The target is glucose-inhibited division protein B from Halomonas; the sequence shown may be only one domain of it. The binder is a nanobody, a single antibody domain that meets its target mainly through three loops, CDR1, CDR2 and CDR3. Residues are numbered sequentially along each chain as shown.

Target sequence: MVVLALLALTACSDREEKVRQATLAVLVNQAEQLDGSRVATQGVVRHFEDPLHYWIEDEDLNRVEIFPHERIAPHLGETVRVVGVFEYSSAEGRRVTLESVEPIKTP

Starting design: EVQLVESGGGLVQPGGSLRLSCAASGGTFSTDLMGWFRQAPGKEREFVAAIRLGDGYTAYADSVKGRFTISADNSKNTAYLQMNSLKPEDTAVYYCAKDSYPNGQDWGQGTLVTVSS

The two are predicted to dock like this:
Amino acid sequence: MVVLALLALTACSDREEKVRQATLAVLVNQAEQLDGSRVATQGVVRHFEDPLHYWIEDEDLNRVEIFPHERIAPHLGETVRVVGVFEYSSAEGRRVTLESVEPIKTP
Amino acid sequence: EVQLVESGGGLVQPGGSLRLSCAASGGTFSTDLMGWFRQAPGKEREFVAAIRLGDGYTAYADSVKGRFTISADNSKNTAYLQMNSLKPEDTAVYYCAKDSYPNGQDWGQGTLVTVSS
Repeated sequence: MVVLALLALTACSDREEKVRQATLAVLVNQAEQLDGSRVATQGVVRHFEDPLHYWIEDEDLNRVEIFPHERIAPHLGETVRVVGVFEYSSAEGRRVTLESVEPIKTP
Repeated sequence: EVQLVESGGGLVQPGGSLRLSCAASGGTFSTDLMGWFRQAPGKEREFVAAIRLGDGYTAYADSVKGRFTISADNSKNTAYLQMNSLKPEDTAVYYCAKDSYPNGQDWGQGTLVTVSS
């Protein structure tokens, strides 16, 4: 009898969010806690050429680096929604390795 | 690695003012950000203010807009936070931060600001 209830709870709780919706502000403020998580976030694609790197940023200057460069570079200047693995370390900062990227409407 | 030295914290009465300074080692690049976060006892660290060094663009947390002003003097590699109209809820350790590629964020040691009668 209890076994059926446990199985039902386990099956119903498989809604465990594998992709966490997070603003750039949350990713900046809680980077240590979110290290290793899959995240969905959005921002405007920027780059700098020396050294070459790409990031997305919001109006408050919260930002994360985006990899790989070949998948984000076509979106330079666009507002995008990205999904990917978020990582943080003191050596490499905040970064997202893309699983998907799509342009979204600019405000 | 960037080293950051904060100064200017202390005890002040409600309504008072303080000016925090953060001197950074290393170079200054146009995409670098400098700013402050704060952490009250038992609470999570929260964003306060930031400035982009190349063009002076500033951002503020809503809780400090109109009361705090961030500025930078790139020739001294130093950022400043002018804190006016201080309230008891502004009491926290204030951490300077610098965000630069590739290391991301480097942190200062923190300076305590106490706003109390």

The starting design sits across target strands and the loops beside them, a surface that mixes aromatic residues (F48, W55), acids (E57, D60, E65) and arginines (R63, R94). From CDR1, binder T31 packs against target F48 and W55 and makes a backbone H-bond to R63, while L33 rests on L61 and R63. From CDR2, R52 forms a salt bridge with E57, Y57 covers L61, and A59 meets D60. From CDR3, D99 pairs with R63 and R94, Y101 packs among P51, H53 and E65, and the N103 side chain H-bonds to the backbone of S90 and A91. All these structures, and every gain or loss in binding below, are computed predictions, not laboratory measurements. Each step modifies the template, meaning the best design so far.

In CDR1, what does the substitution T31→P do to the starting design?

Result: It is expected to hurt, so the template stays as it is. T31 packs on target F48 and W55 and bonds to R63 through its backbone; with P31 the model settles on no reliable placement. Proline's rigid ring probably disturbs the backbone that carries that bond.

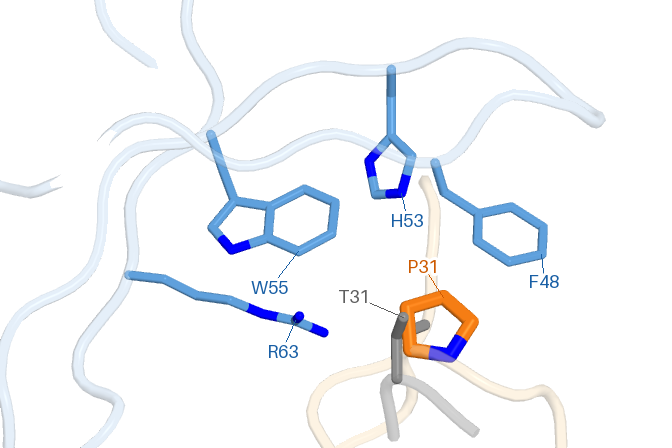
Close-up of T31→P, with the old side chain gray, the new one orange, and target residues F48, H53, W55 and R63 blue. Each close-up shows one of several predicted models, with close polar atoms joined by dashes; the text goes by what most predictions agree on, which may be fewer bonds.

What if R52→V in CDR2 is combined with Y101→R and G104→Y in CDR3?

Result: The triple variant is a much poorer predicted binder and is dropped. In the template, R52 is salt-bridged to target E57, Y101 packs on P51, H53 and E65, and G104 only grazes G93. The variant's pose is too uncertain to read new contacts. Valine has no charge to offer E57, a likely part of the loss, though the three changes cannot be separated.

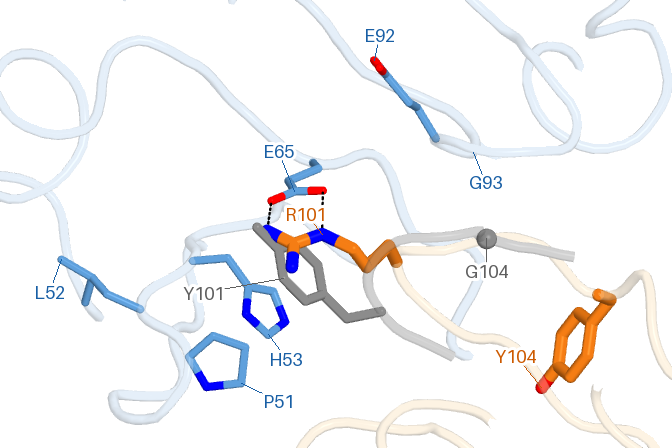
Close-up of Y101→R and G104→Y, with target residues P51, L52, H53, E65, E92 and G93.

Does the template tolerate S30→I in CDR1, R52→G in CDR2 and Y101→V in CDR3, made together?

Result: No; this combination is far inferior by the score. S30 has only a light contact with target F48, but R52 and Y101 hold the E57 salt bridge and the packing on P51, H53 and E65. No trustworthy arrangement replaces them. Glycine has no side chain with which to answer E57's charge, which may account for some of the damage.

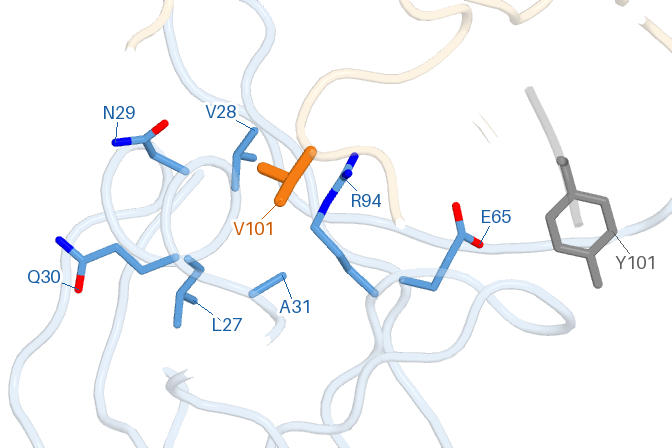
Close-up of Y101→V, the variant laid onto the earlier design's pose, with target residues L27, V28, N29, Q30, A31, E65 and R94.

Y57 lies in CDR2. How does the smaller, polar serine do there, as Y57→S?

Result: The substitution is expected to help, and S57 enters the template. The contacts do not explain why: Y57 packs on target L61, whereas S57 merely brushes it. Elsewhere, binder R52 now lies near the like-charged R63, and N103 loses its H-bond to the backbone of S90. On paper, these are losses.

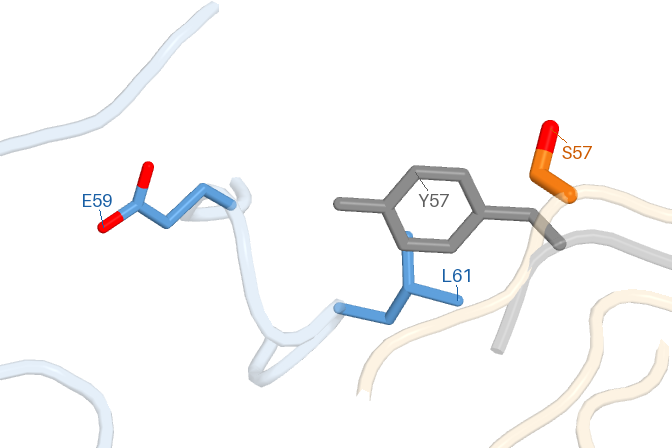
Close-up of Y57→S, with target residues E59 and L61.

From this new template, what follows from T31→L in CDR1 with R52→K and S57→I in CDR2?

Result: The variant is a far poorer predicted binder, and the template is kept. T31 gives up its place against F48 and W55, R52 its salt bridge with E57, and S57 its slight touch on L61, with no dependable pose in exchange. Lysine keeps the positive charge at 52, so charge alone evidently does not rescue the trio; which member does the harm is unresolved.

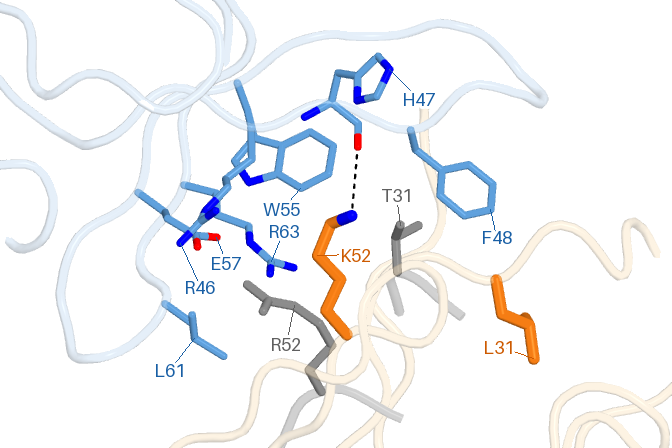
Close-up of R52→K and T31→L, with target residues R46, H47, F48, W55, E57, L61 and R63.

Now a single CDR3 change: is N103→G an improvement?

Result: It is inferior by the score, and N103 remains. In this template N103 makes only light contact with target S89, S90, A91 and G93; G103 lightly touches E92 and G93 instead. So small a difference gives no clear reason for the drop.

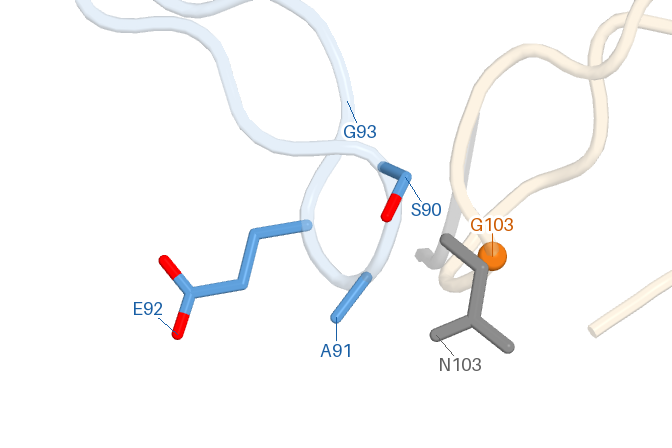
Close-up of N103→G, with target residues S90, A91, E92 and G93.

How does the template respond to S57→L in CDR2 together with P102→D and Q105→T in CDR3?

Result: Badly; the combination is expected to hurt a great deal and is not carried forward. All three original residues make only glancing contacts: S57 with L61, P102 with A91, E92 and G93, and Q105 with V28 and R94. The model cannot place the variant securely. One plausible problem is D102, which puts a negative charge near the acidic E92.

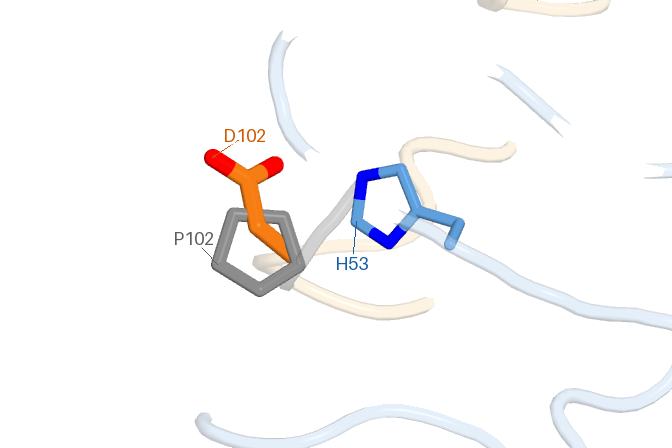
Close-up of P102→D, with target residue H53.

What happens when L33→N in CDR1 joins D99→L and Y101→I in CDR3?

Result: The variant is far inferior by the score, leaving the template unchanged. L33 packs on target L61 and R63, D99 is salt-bridged to R63 and R94, and Y101 packs on P51, H53 and E65. No convincing pose preserves any of this. Uncharged leucine at 99 cannot pair with the two arginines, a probable contributor among three possible ones.

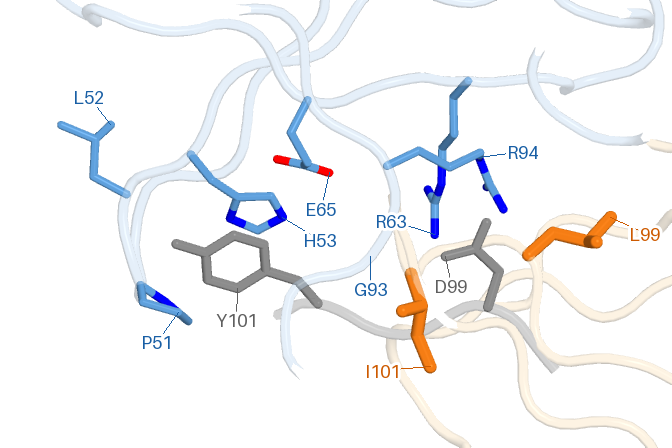
Close-up of Y101→I and D99→L, the variant laid onto the earlier design's pose, with target residues P51, L52, H53, R63, E65, G93 and R94.

Can S30→N in CDR1, A59→I in CDR2 and Y101→N in CDR3 work as a set?

Result: The set is a much poorer predicted binder, so none of it is retained. S30 lightly meets F48, A59 packs on D60, and Y101 lies against P51, H53 and E65; the replacements have no confident positions. Asparagine lacks tyrosine's aromatic ring, which may cost packing, but the other two changes could matter as well.

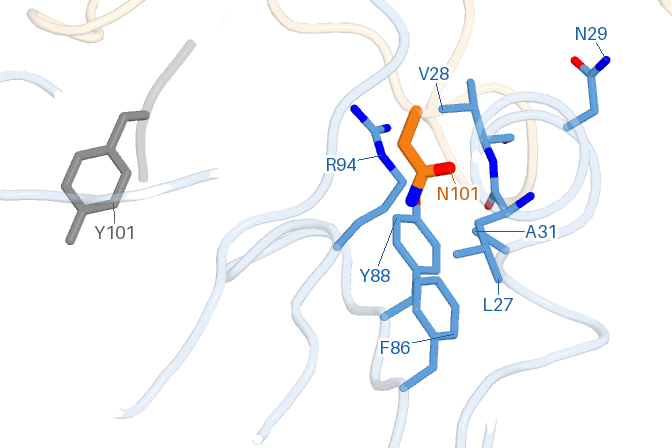
Close-up of Y101→N, the variant laid onto the earlier design's pose, with target residues L27, V28, N29, A31, F86, Y88 and R94.

L33 is in CDR1. What is the effect of removing its side chain with L33→G?

Result: This single substitution is expected to hurt severely, and L33 stays. Leucine packs on target L61 and R63, while the glycine variant yields no pose worth trusting. Glycine has no hydrophobic side chain to fill that space, the likeliest reason for the fall.

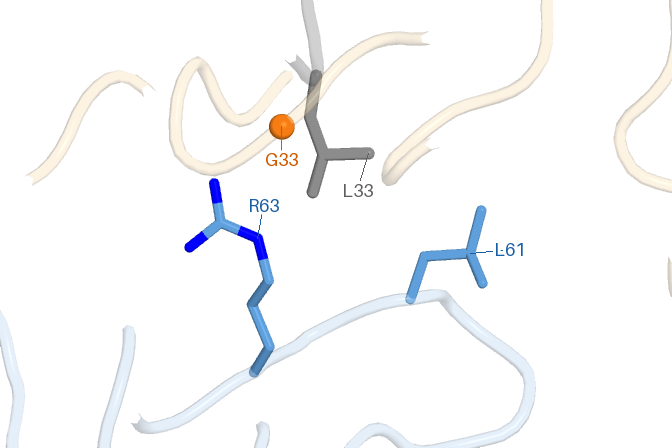
Close-up of L33→G, with target residues L61 and R63.

Would charge serve better, with L33→R in CDR1, A50→K in CDR2 and S100→D in CDR3?

Result: Far from it: the triple variant is greatly inferior by the score and is set aside. L33 packs on L61 and R63, A50 slightly touches D60 and L61, and S100 grazes R63. No reliable pose shows whether the new charges find partners. R33 would bring a positive charge towards target R63, a possible source of repulsion, though its share of the loss is unknown.

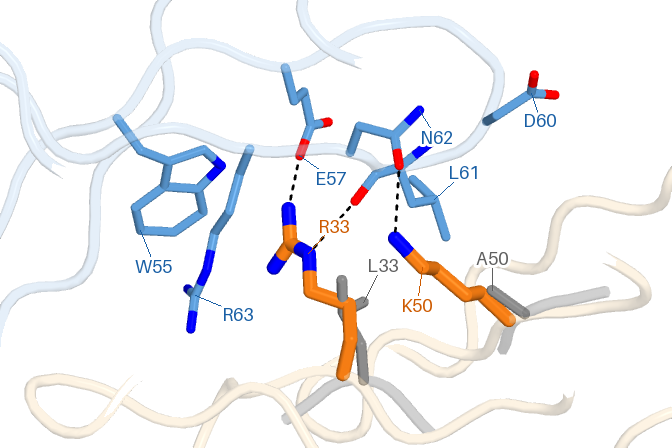
Close-up of L33→R and A50→K, with target residues W55, E57, D60, L61, N62 and R63.

What do I51→G in CDR2 and P102→G and G104→K in CDR3 do together?

Result: They make a far poorer predicted binder, and the template holds. The contacts at stake are all slight: I51 with L61, P102 with A91, E92 and G93, and G104 with G93. Even so, the variant has no well-defined pose. Two added glycines may leave the loops too flexible, although K104 could also be involved.

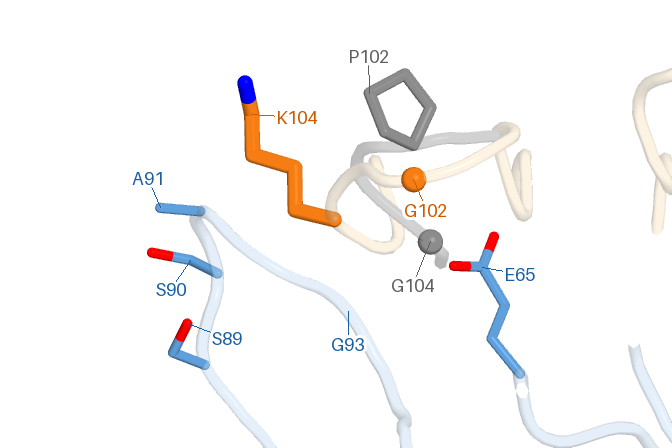
Close-up of P102→G and G104→K, with target residues E65, S89, S90, A91 and G93.

How does T31→R in CDR1 fare alongside Y101→R and G104→F in CDR3?

Result: The variant is expected to hurt, though less drastically than many others, and it is not adopted. Here the pose is readable, but shifted. R31 keeps the backbone H-bond to R63 and packs on F48, P51, H53 and W55. R101, however, loses tyrosine's packing and lies near the like-charged R95, while F104 finds no steady contact. P102 gains packing on R63, V64 and E65, and F47 loses D60. The arginine pair at 101 and 95 is a likely liability.

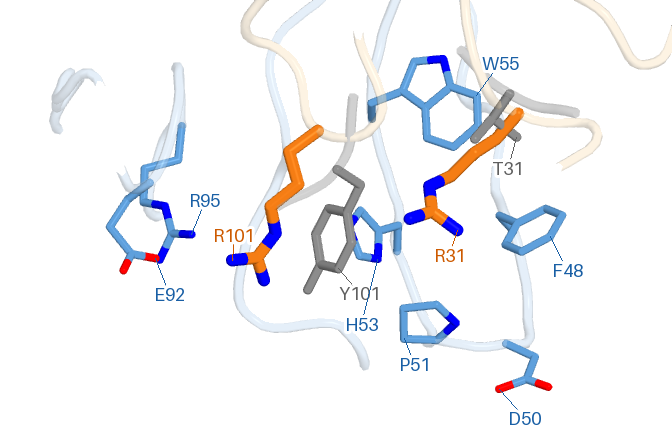
Close-up of T31→R and Y101→R, with target residues F48, D50, P51, H53, W55, E92 and R95.

And T31→P in CDR1 with S100→D and Y101→K in CDR3?

Result: This trio is far inferior by the score, and the template survives again. T31's packing and backbone H-bond, S100's light touch on R63, and Y101's packing on P51, H53 and E65 have no confident replacements. Proline's rigidity at 31 may again be a factor, but the combination hides each member's share.

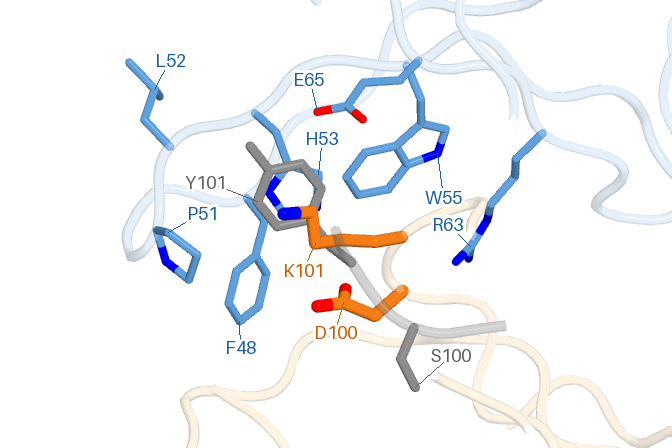
Close-up of Y101→K and S100→D, with target residues F48, P51, L52, H53, W55, R63 and E65.

What if the changes are gentler in CDR1 and CDR2, L33→I and I51→M, with G104→S in CDR3?

Result: The variant is a better predicted binder, and all three substitutions join the template. I33 still packs on L61 and R63, and M51 still just touches L61. S104 adds a side-chain H-bond to the backbone of S90, where G104 only skimmed G93. That polar contact may help, but the gain belongs to the set.

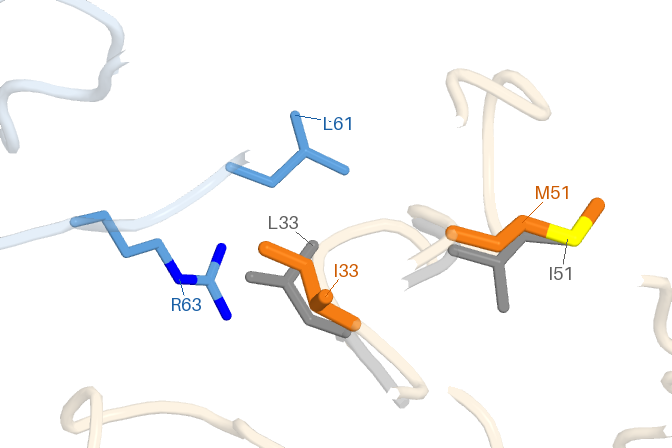
Close-up of L33→I and I51→M, with target residues L61 and R63.

Starting from that template, how do S57→Y in CDR2 and N103→G and S104→L in CDR3 perform?

Result: Together they are expected to help, and all three are carried forward. Y57 packs on L61 and its side chain H-bonds to the backbone of E59, where S57 had only a faint contact. G103 gives up N103's contacts with R63 but keeps the backbone H-bonds with R94. L104 trades S104's H-bond for packing on S90 and G93. Tyrosine's larger aromatic surface could contribute, but no single change can claim the improvement.

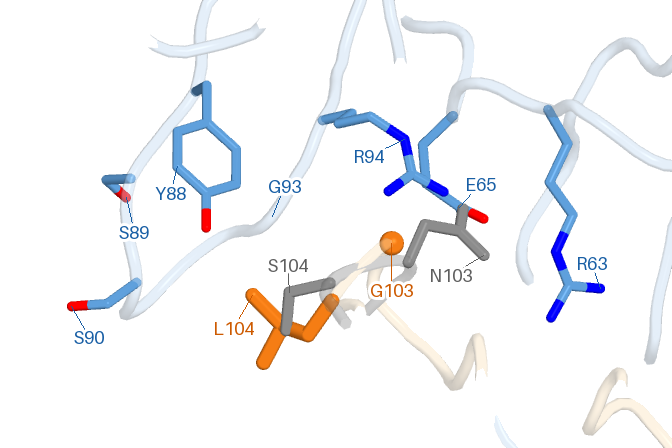
Close-up of N103→G and S104→L, with target residues R63, E65, Y88, S89, S90, G93 and R94.

With those changes in place, does an aromatic residue suit CDR1, as T31→F?

Result: No; it is a much poorer predicted binder, and T31 is retained. The contacts do not reveal the cause. T31 packs on F48 and bonds to R63 through its backbone; F31 does both and also reaches H53.

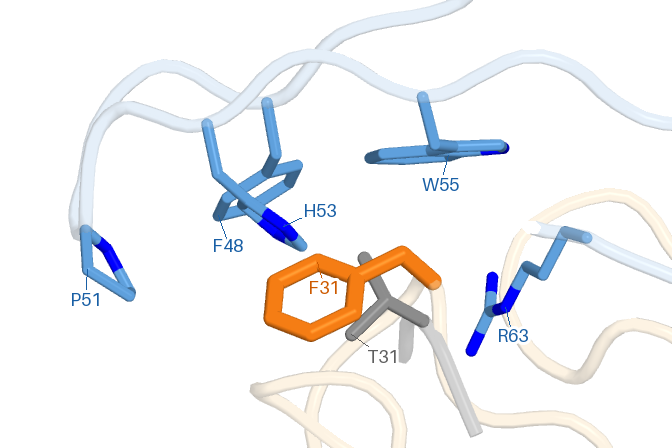
Close-up of T31→F, with target residues F48, P51, H53, W55 and R63.

Finally, what does R52→I alone do in CDR2?

Result: It is expected to hurt badly, and R52 stays. The arginine is salt-bridged to E57 and packs on L61, despite lying near the like-charged R46. The isoleucine variant has no confident pose. Isoleucine cannot supply the positive charge that pairs with E57, which probably explains much of the loss.

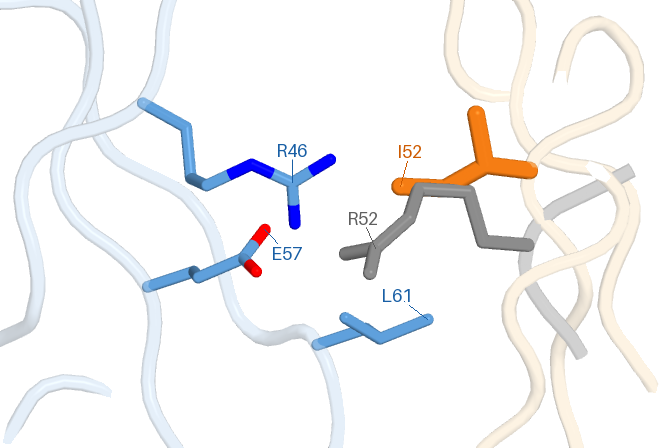
Close-up of R52→I, with target residues R46, E57 and L61.

The best design overall is therefore the template from the step that introduced Y57, G103 and L104. It differs from the start by L33→I, I51→M, N103→G and G104→L, and it is a far better predicted binder with a confidently modelled interface.

Final design: EVQLVESGGGLVQPGGSLRLSCAASGGTFSTDIMGWFRQAPGKEREFVAAMRLGDGYTAYADSVKGRFTISADNSKNTAYLQMNSLKPEDTAVYYCAKDSYPGLQDWGQGTLVTVSS

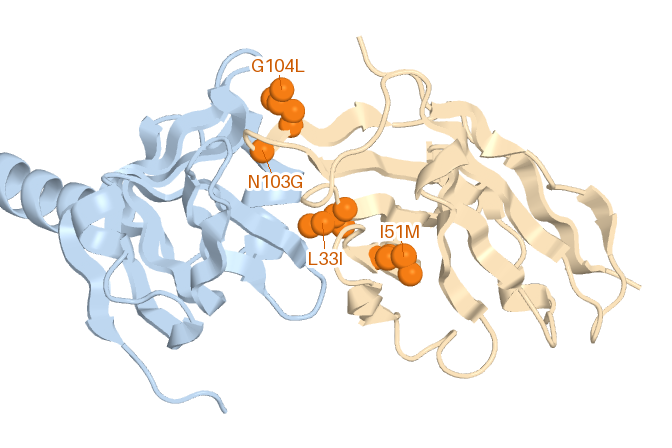
The whole final complex, with the target pale blue, the binder pale orange, and the side chains that differ from the start shown as orange spheres.

What, then, does this target want from a binder? The predictions favor arginine at 52, facing E57: isoleucine alone is much worse, and valine, glycine and lysine appear only in losing combinations. At 33 they favor a compact hydrophobic side chain against L61 and R63. Leucine and isoleucine both serve, glycine alone fails, and asparagine and arginine fail in company. Threonine suits 31, where proline and phenylalanine each hurt alone.

In CDR3, an acid at 99 has R63 and R94 to pair with, though its only replacement is tested alongside others. Tyrosine at 101 looks valuable beside P51 and H53, since every combination that replaces it loses, but no step tests it alone. Positions 57, 103 and 104 depend on context. Serine replaces tyrosine favorably at 57, yet tyrosine returns in a later winning set; glycine at 103 hurts alone but belongs to that same set; and 104 accepts serine, then leucine, in sets that gain.

The predictions advise against losing the charge at 52 or the hydrophobic side chain at 33. They also suggest caution, with less certainty, about placing positive charge near R63 or R95, or negative charge near E92.